Design review of an antibody Fv against an ABM domain-containing protein

The target was an ABM domain-containing protein from Bacteroidota, and the sequence used may be a single domain of it. The site lay mainly on a helical stretch of mixed hydrophobic and charged residues, together with neighbouring strands and loops. All structures and binding outcomes here were computational predictions, and none came from an assay.

Target sequence: MEKFILIIKFETEEKNKDRFLQELINLFHQLYKNEENFVKASIHQNEHNKNEILVYEVWKNISFEDFITIQLKKQYALEWEKLLVEMDIKREPKVYSTLANFNS

Starting Fv: VH: QVQLVQSGAEVKKPGSSVKVSCKASGGLFAINPIHWVRQAPGQGLEWMGGILPFFGLIDYNQRFKGRVTITADESTSTAYMELSSLRSEDTAVYYCAREAESYENGKAFQYWGQGTLVTVSS VL: DIVMTQTPLSLSVTPGQPASISCRSSQSLLDKYNNNNLHWYLQKPGQSPQLLIYFASKRASGVPDRFSGSGSGTDFTLKISRVEAEDVGVYYCMQTVQAPHTFGQGTKLEIK

Co-folded model of the target and the binder:
């Protein structure tokens, strides 16, 4: 079973942060409802830079190569990128494999 | 409508480098890979490599190992291909091409630049 | 590397007659989603290549329906049901199932 972690850092501005967060939450509601390979996400704020937002996403049963070929080109991803361009929000995505998991 | 506009023709000496630009307008630059394809005079098409700007992922054709550098600048929606240690056999038209915006088209190259002639002569 | 072999390399056709171009790959182009990662391009004289067919059989936007593609795995065919003067140029198949992406040698289509 293929699984990977996507961590995305967003650089927001005070003027657009509230709209950005609203749209980001809406996006994850759509992913949770419609995308069988999406597992979960959490949205975090840098405590020393309130405009820096970090997203942690978990995807299953899809390789990263197939993610960039298929998921990144779906309508929801196109619409999300359009919103980021409109709001002039930069992002820095990175992909990870899980080496260990510590929870209950 | 997506358009790809490339930098102008160049004449270069053997041993030098050339950097060709490809400015994309229309569409979404970061999430759609840009590819570089060359065509020597009277010859077929040869894939050189491609870049996905969103992740900064670059894939090179091994036959150009160490001589080709592909980059992208999201702020200007421009991709670049630099070919170093030029030889006379590198004389060719260099194209940029972009994948379609829908996954339903796979990795087909839907959009093409006008081409940039690079002439390598002593 | 996947080798792509086109036949014929040159084709001379009377206007209004059909044309057929074959492309064979050294390995299967079928992916795990059952798509054939084979695409066809036309390069008209003095122009950049343009996409005709993707995924072996699907016409790109704006491509006339006289163009059709077929085949699966390693054997593919591009057909033009009625050749017109504007169809003159070089036809290339290309695979994208794996890097490096590779093209056939090209098939030059001329009008008699």
């Amino acid at each position: 079973m293929e699984k990977f972690i996507l961590i995305i850092k967003f650089e927001t501005e005070e003027k657009n942060k509230d709209r950005f967060l609203q749209e980001l939450i809406n996006l994850f509601h759509q992913l949770y409802k419609n995308e069988e390979n999406f597992v979960k996400a959490s949205i975090h704020q840098n405590e020393h830079n309130k405009n820096e937002i970090l997203v942690y996403e978990v995807w299953k049963n899809i390789s990263f190569e197939d993610f960039i070929t298929i998921q990144l080109k779906k309508q929801y991803a196109l619409e999300w990128e359009k919103l980021l361009v409109e709001m002039d929000i930069k992002r820095e995505p990175k992909v990870y494999s899980t080496l260990a998991n510590f929870n209950s | 409508q997506v358009q790809l506009v490339q930098s102008g023709a160049e004449v270069k000496k053997p041993g030098s480098s050339v950097k060709v630009s490809c400015k994309a307008s229309g569409g979404l630059f970061a999430i759609n890979p840009i590819h570089w394809v060359r065509q020597a005079p009277g010859q077929g098409l040869e894939w050189m490599g491609g870049i996905l700007p969103f992740f900064g992922l670059i894939d090179y054709n091994q036959r150009f190992k160490g001589r080709v550098t592909i980059t992208a600048d999201e702020s200007t929606s421009t991709a670049y291909m630099e070919l170093s240690s030029l030889r006379s056999e590198d004389t060719a038209v260099y194209y940029c091409a972009r994948e379609a915006e829908s996954y339903e088209n796979g990795k087909a190259f839907q959009y093409w630049g006008q081409g940039t002639l690079v002439t390598v002569s002593s | 590397d996947i080798v792509m072999t086109q036949t014929p390399l040159s084709l001379s056709v009377t206007p209004g007659q059909p044309a057929s171009i074959s492309c064979r790959s050294s390995q299967s182009l079928l992916d795990k989603y059952n798509n054939n990662n084979l695409h066809w391009y036309l390069q008209k004289p003095g122009q950049s290549p343009q996409l005709l067919i993707y995924f072996a059989s699907k016409r790109a936007s704006g491509v006339p329906d006289r163009f059709s593609g077929s085949g699966s795995g390693t054997d593919f065919t591009l057909k033009i049901s009625r050749v017109e003067a504007e169809d003159v140029g070089v036809y290339y198949c290309m695979q994208t199932v794996q890097a490096p992406h590779t093209f056939g040698q090209g098939t030059k289509l001329e009008i008699k």

Binder residues carry H: for the heavy chain or L: for the light chain, and target residues have no prefix. Numbering is sequential along each chain.

In the starting model, CDR-H1 lay against Leu72, Leu78, Glu81 and Lys82, while CDR-H2 covered a hydrophobic patch around Leu6, Phe64, Ile68 and Pro93. CDR-H3 held Lys73 through a salt bridge and a backbone hydrogen bond, and CDR-L1 met Asp66. Each candidate was compared with its parent sequence, the best design at that point.

The swap L:Y33F was predicted to be neutral. In CDR-L1, L:Tyr33 had rested against Asp66 and Ile70 and hydrogen-bonded to Asp66. Phenylalanine kept the packing without the bond, which suggested that the hydroxyl added little. The parent sequence stood.

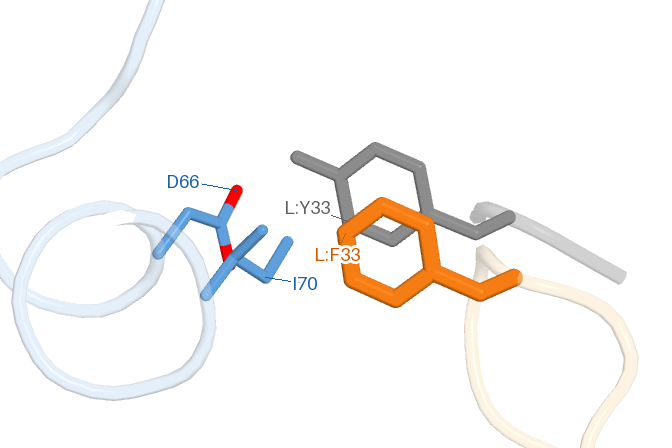
L:Y33F beside Asp66 and Ile70, with the old side chain in gray, the new one in orange and target residues in blue. The close-ups each come from a single predicted structure, whose polar contacts are dashed; only those that persist from model to model count as bonds in the text.

With H:L28D, the Fv was expected to be a weaker binder. H:Leu28 in CDR-H1 had lain across Leu78, Glu81 and Lys82, whereas aspartate reached only Leu78. A carboxylate was probably a poor match for a leucine and a nearby glutamate, and the swap was dropped.

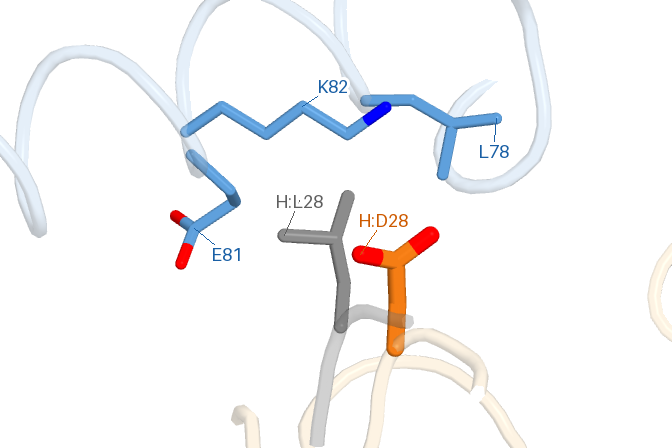
H:L28D with Leu78, Glu81 and Lys82.

The candidate H:I31V/H:F54A left predicted binding about the same and was not kept. Valine in CDR-H1 retained Glu81 but lost Leu72 and Leu78. In CDR-H2, H:Phe54 had pressed on Leu72, Arg91 and Pro93, and alanine only grazed the latter two. The larger side chains seemed dispensable, although a new salt bridge from L:Lys32 to Glu2 may have compensated.

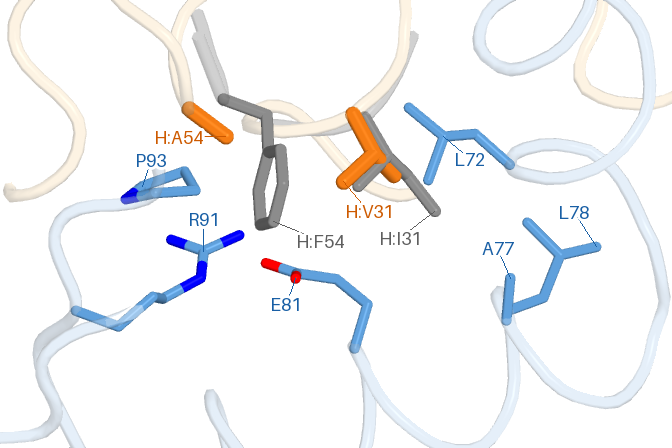
H:I31V/H:F54A among Leu72, Ala77, Leu78, Glu81, Arg91 and Pro93.

In CDR-H3, H:E101L/H:Y103L was predicted to be neutral. H:Leu101 settled against Leu78, which the glutamate had hardly reached, and H:Leu103 kept the tyrosine's contacts with Ile70, Lys73 and Lys74. Any gain may have been offset as H:Ile31 and H:Leu52 parted from Leu72. Neither swap was adopted.

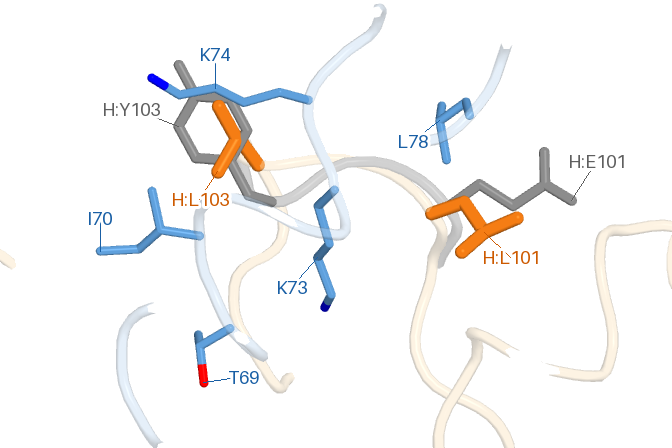
H:E101L/H:Y103L near Thr69, Ile70, Lys73, Lys74 and Leu78.

For H:L52V/L:Y33I, the prediction was a weaker binder, so the parent sequence remained. Shortening H:Leu52 preserved its contact with Ile68 but gave up Leu72, and L:Ile33 made no lasting contact where the ring had met Asp66 and Ile70. Either loss of reach could have been responsible.

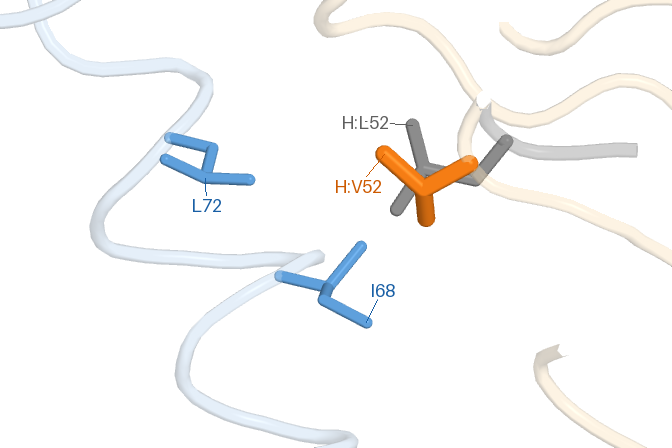
H:L52V next to Ile68 and Leu72.

The CDR-H2 pair H:G56N/H:L57Y was predicted to be beneficial and entered the parent sequence. H:Leu57 had touched Phe64 alone, whereas tyrosine spanned Phe64 and Ile68, and the neighbouring H:Phe55 gained Val95. Broader coverage of the hydrophobic patch was a plausible cause. Neither residue at H:56 had a steady contact, but an effect on loop shape could not be excluded.

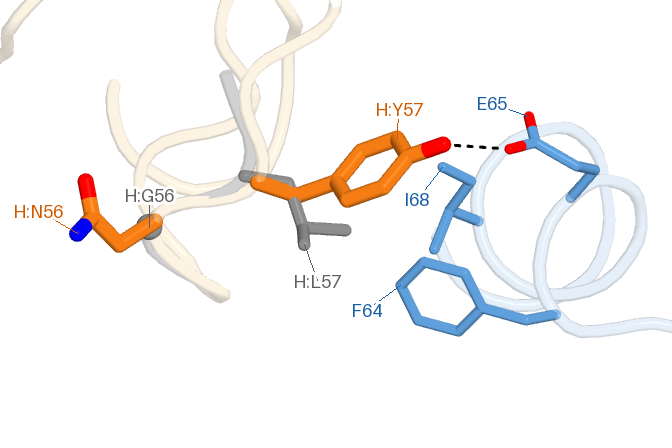
H:G56N/H:L57Y with Phe64, Glu65 and Ile68.

H:S102D/H:E104R made no appreciable difference to predicted binding and was set aside. H:Ser102 had only brushed Lys73, H:Glu104 had no stable partner on the target, and neither replacement engaged it. Charge at these CDR-H3 positions appeared to matter little.

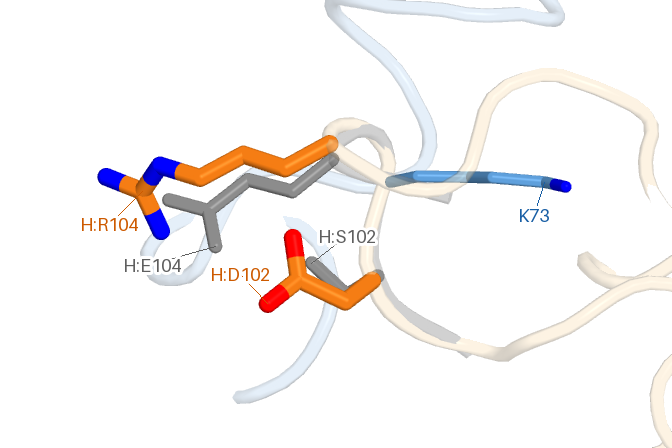
H:S102D/H:E104R shown with Lys73.

The candidate H:F55G/H:Y57N was expected to be a weaker binder. H:Phe55 had sat among Leu6, Phe64, Ile68, Pro93 and Val95, and glycine left just a glancing contact with Pro93. H:Asn57 kept Ile68 but lost Phe64. H:Phe54 picked up Leu6 and Phe64, apparently too little to replace the missing rings, and the candidate was discarded.

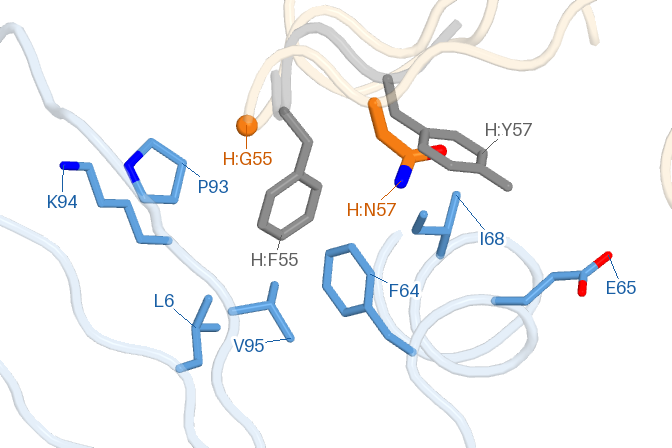
H:F55G/H:Y57N facing Leu6, Phe64, Glu65, Ile68, Pro93, Lys94 and Val95.

At the same positions, H:F55L/H:Y57W was predicted to be deleterious and was not retained. Tryptophan preserved the tyrosine's contacts, but H:Leu55 reached only Phe64 and Pro93. As in the previous candidate, packing on Leu72 thinned and the framework residue H:Glu74 lost its salt bridge to Arg91. Leucine may have underfilled the patch, or the bulky tryptophan may have shifted the loop.

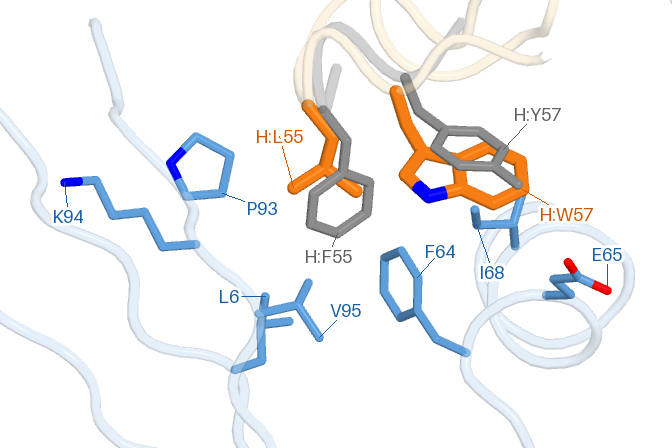
H:F55L/H:Y57W with target residues including Leu6, Phe64, Ile68 and Pro93.

Combining swaps in CDR-H2 and CDR-H3, H:F55Y/H:Y103E was expected to weaken binding. H:Tyr55 kept most of the phenylalanine's partners but traded Ile68 for Leu72, which H:Ile31, H:Leu52 and H:Phe54 all released. H:Glu103 held Lys74 but lost Ile70 and Lys73. Both swaps added polarity where nonpolar packing had been, so either might have carried the cost. The parent sequence was unchanged.

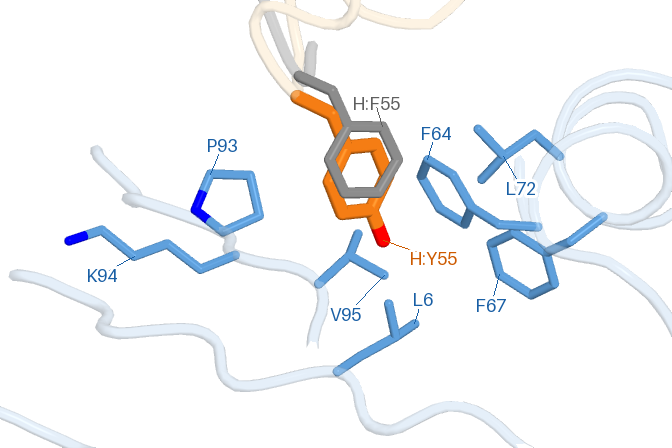
H:F55Y among Leu6, Phe64, Phe67, Leu72, Pro93, Lys94 and Val95.

H:F54A/H:Y57L was predicted to be neutral and was not carried forward. Alanine again gave up most of the ring's packing, and H:Leu57 touched Phe64 without Ile68. The contacts did not explain why these losses were tolerated, and the result cautioned against crediting the earlier gain to H:Tyr57 alone.

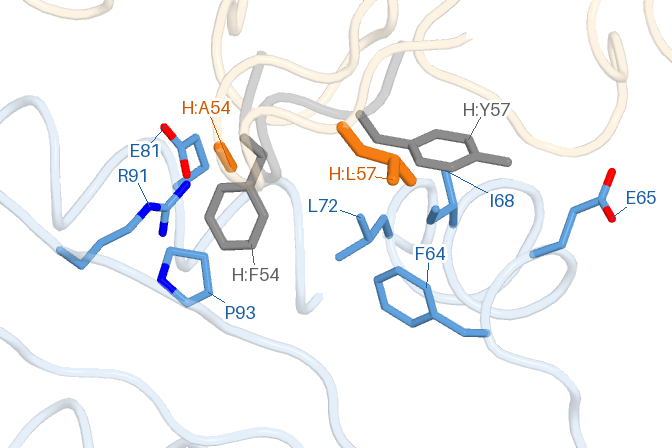
H:F54A/H:Y57L with Phe64, Glu65, Ile68, Leu72, Glu81, Arg91 and Pro93.

The single swap H:L28V was expected to give a stronger binder, which became the parent sequence. Valine kept the leucine's contacts with Leu78, Glu81 and Lys82, while H:Phe54 gained Glu81 and H:Phe55 gained Lys94. The more compact hydrophobic side chain may have let the heavy chain settle closer.

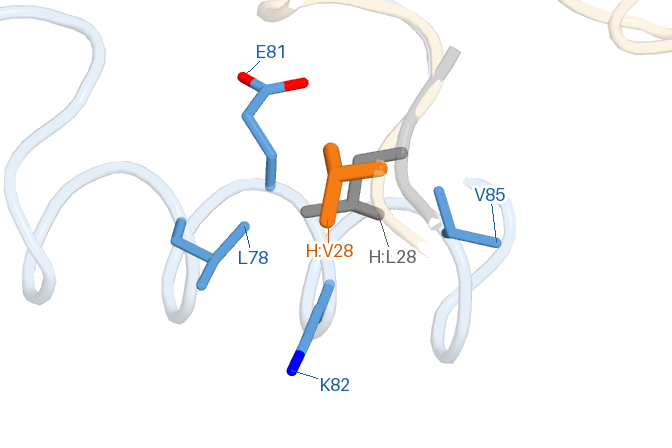
H:L28V against Leu78, Glu81, Lys82 and Val85.

H:V28R/L:Y33N was predicted to be strongly deleterious and was rejected. Arginine merely skimmed Leu78, losing the valine's packing without forming a salt bridge to Glu81. L:Asn33 lost Ile70 and the hydrogen bond, and scarcely met Asp66. Loosening two separate parts of the interface at once probably accounted for the large drop, though their shares could not be separated.

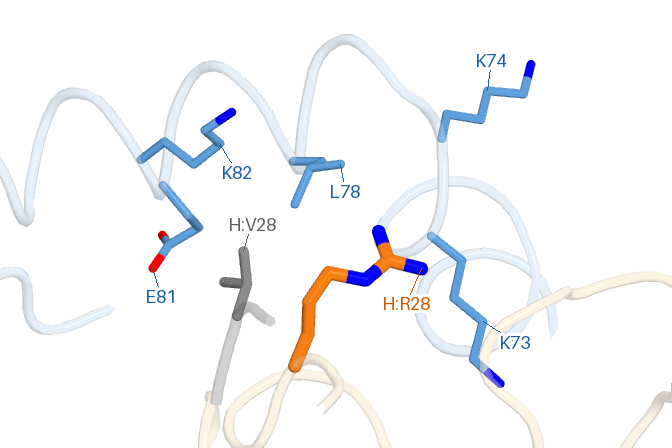
H:V28R near Lys73, Lys74, Leu78, Glu81 and Lys82.

The candidate H:N32I/H:F54A was predicted to be beneficial and replaced the parent sequence. In CDR-H1, H:Ile32 lay against Lys73, which asparagine had hardly touched, while H:Ala54 shed most of the ring's contacts. Elsewhere, H:Ile31 gained Ala77, H:Pro33 gained Ile68 and H:Tyr57 hydrogen-bonded to Glu65, although H:Val28 lost Leu78, H:Phe55 lost Ile68 and H:Tyr103 lost Lys73. Because earlier candidates containing H:F54A had been neutral, isoleucine against the lysine's hydrocarbon stem was the likelier contributor, but it was never tested alone.

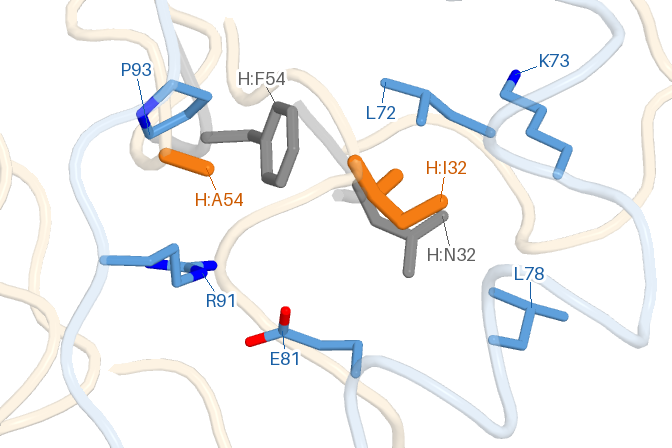
H:N32I/H:F54A with Leu72, Lys73, Leu78, Glu81, Arg91 and Pro93.

For H:K107S in CDR-H3, the predicted effect was neutral. Lysine had leaned on Thr69, whereas serine made only faint contact with Thr69 and Lys73, and the backbone hydrogen bond from H:Ala100 to Lys73 disappeared. Neither interaction seemed essential, and the parent sequence kept its lysine.

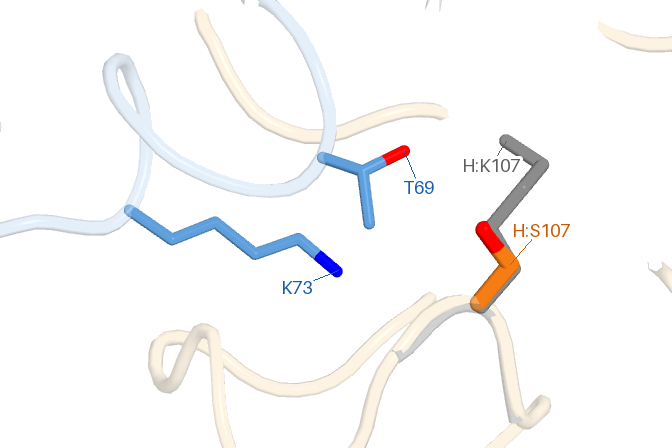
H:K107S beside Thr69 and Lys73.

The best design overall carried H:L28V/H:N32I/H:F54A/H:G56N/H:L57Y and an unchanged light chain. It was expected to be a far stronger binder than the starting Fv, and its interface was modelled with confidence.

Final Fv: VH: QVQLVQSGAEVKKPGSSVKVSCKASGGVFAIIPIHWVRQAPGQGLEWMGGILPAFNYIDYNQRFKGRVTITADESTSTAYMELSSLRSEDTAVYYCAREAESYENGKAFQYWGQGTLVTVSS VL: DIVMTQTPLSLSVTPGQPASISCRSSQSLLDKYNNNNLHWYLQKPGQSPQLLIYFASKRASGVPDRFSGSGSGTDFTLKISRVEAEDVGVYYCMQTVQAPHTFGQGTKLEIK

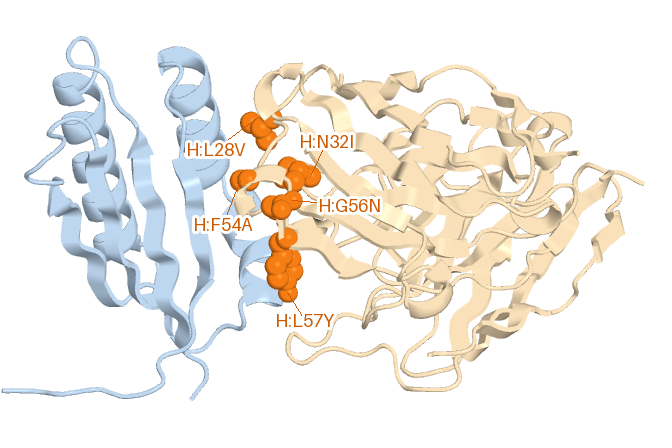
The whole final complex, with the target in pale blue, the binder in pale orange and side chains that differ from the start as orange spheres.

Taken together, the predictions favored well-fitted hydrophobic side chains, even beside the target's charged residues. In CDR-H2, that meant phenylalanine at H:55 over Leu6, Phe64 and Pro93, leucine at H:52 reaching Ile68 and Leu72, and tyrosine at H:57 alongside H:Asn56, while alanine sufficed at H:54. In CDR-H1, they favored a compact valine at H:28 and, in combination with H:Ala54, isoleucine at H:32 against Lys73. An aromatic ring suited L:33, with or without its hydroxyl, and either tyrosine or leucine served at H:103. Salt bridges from H:Glu99 to Lys73, H:Glu74 to Arg91 and L:Lys32 to Glu2 and Asp66 completed the modelled interface, though those binder residues were never varied.

The predictions argued against charge at H:28, most directly aspartate. On the evidence of paired swaps, they also disfavored shrinking H:Phe55 or making it more polar, shortening H:Leu52, removing the ring at L:33, and placing asparagine or tryptophan at H:57 or glutamate at H:103.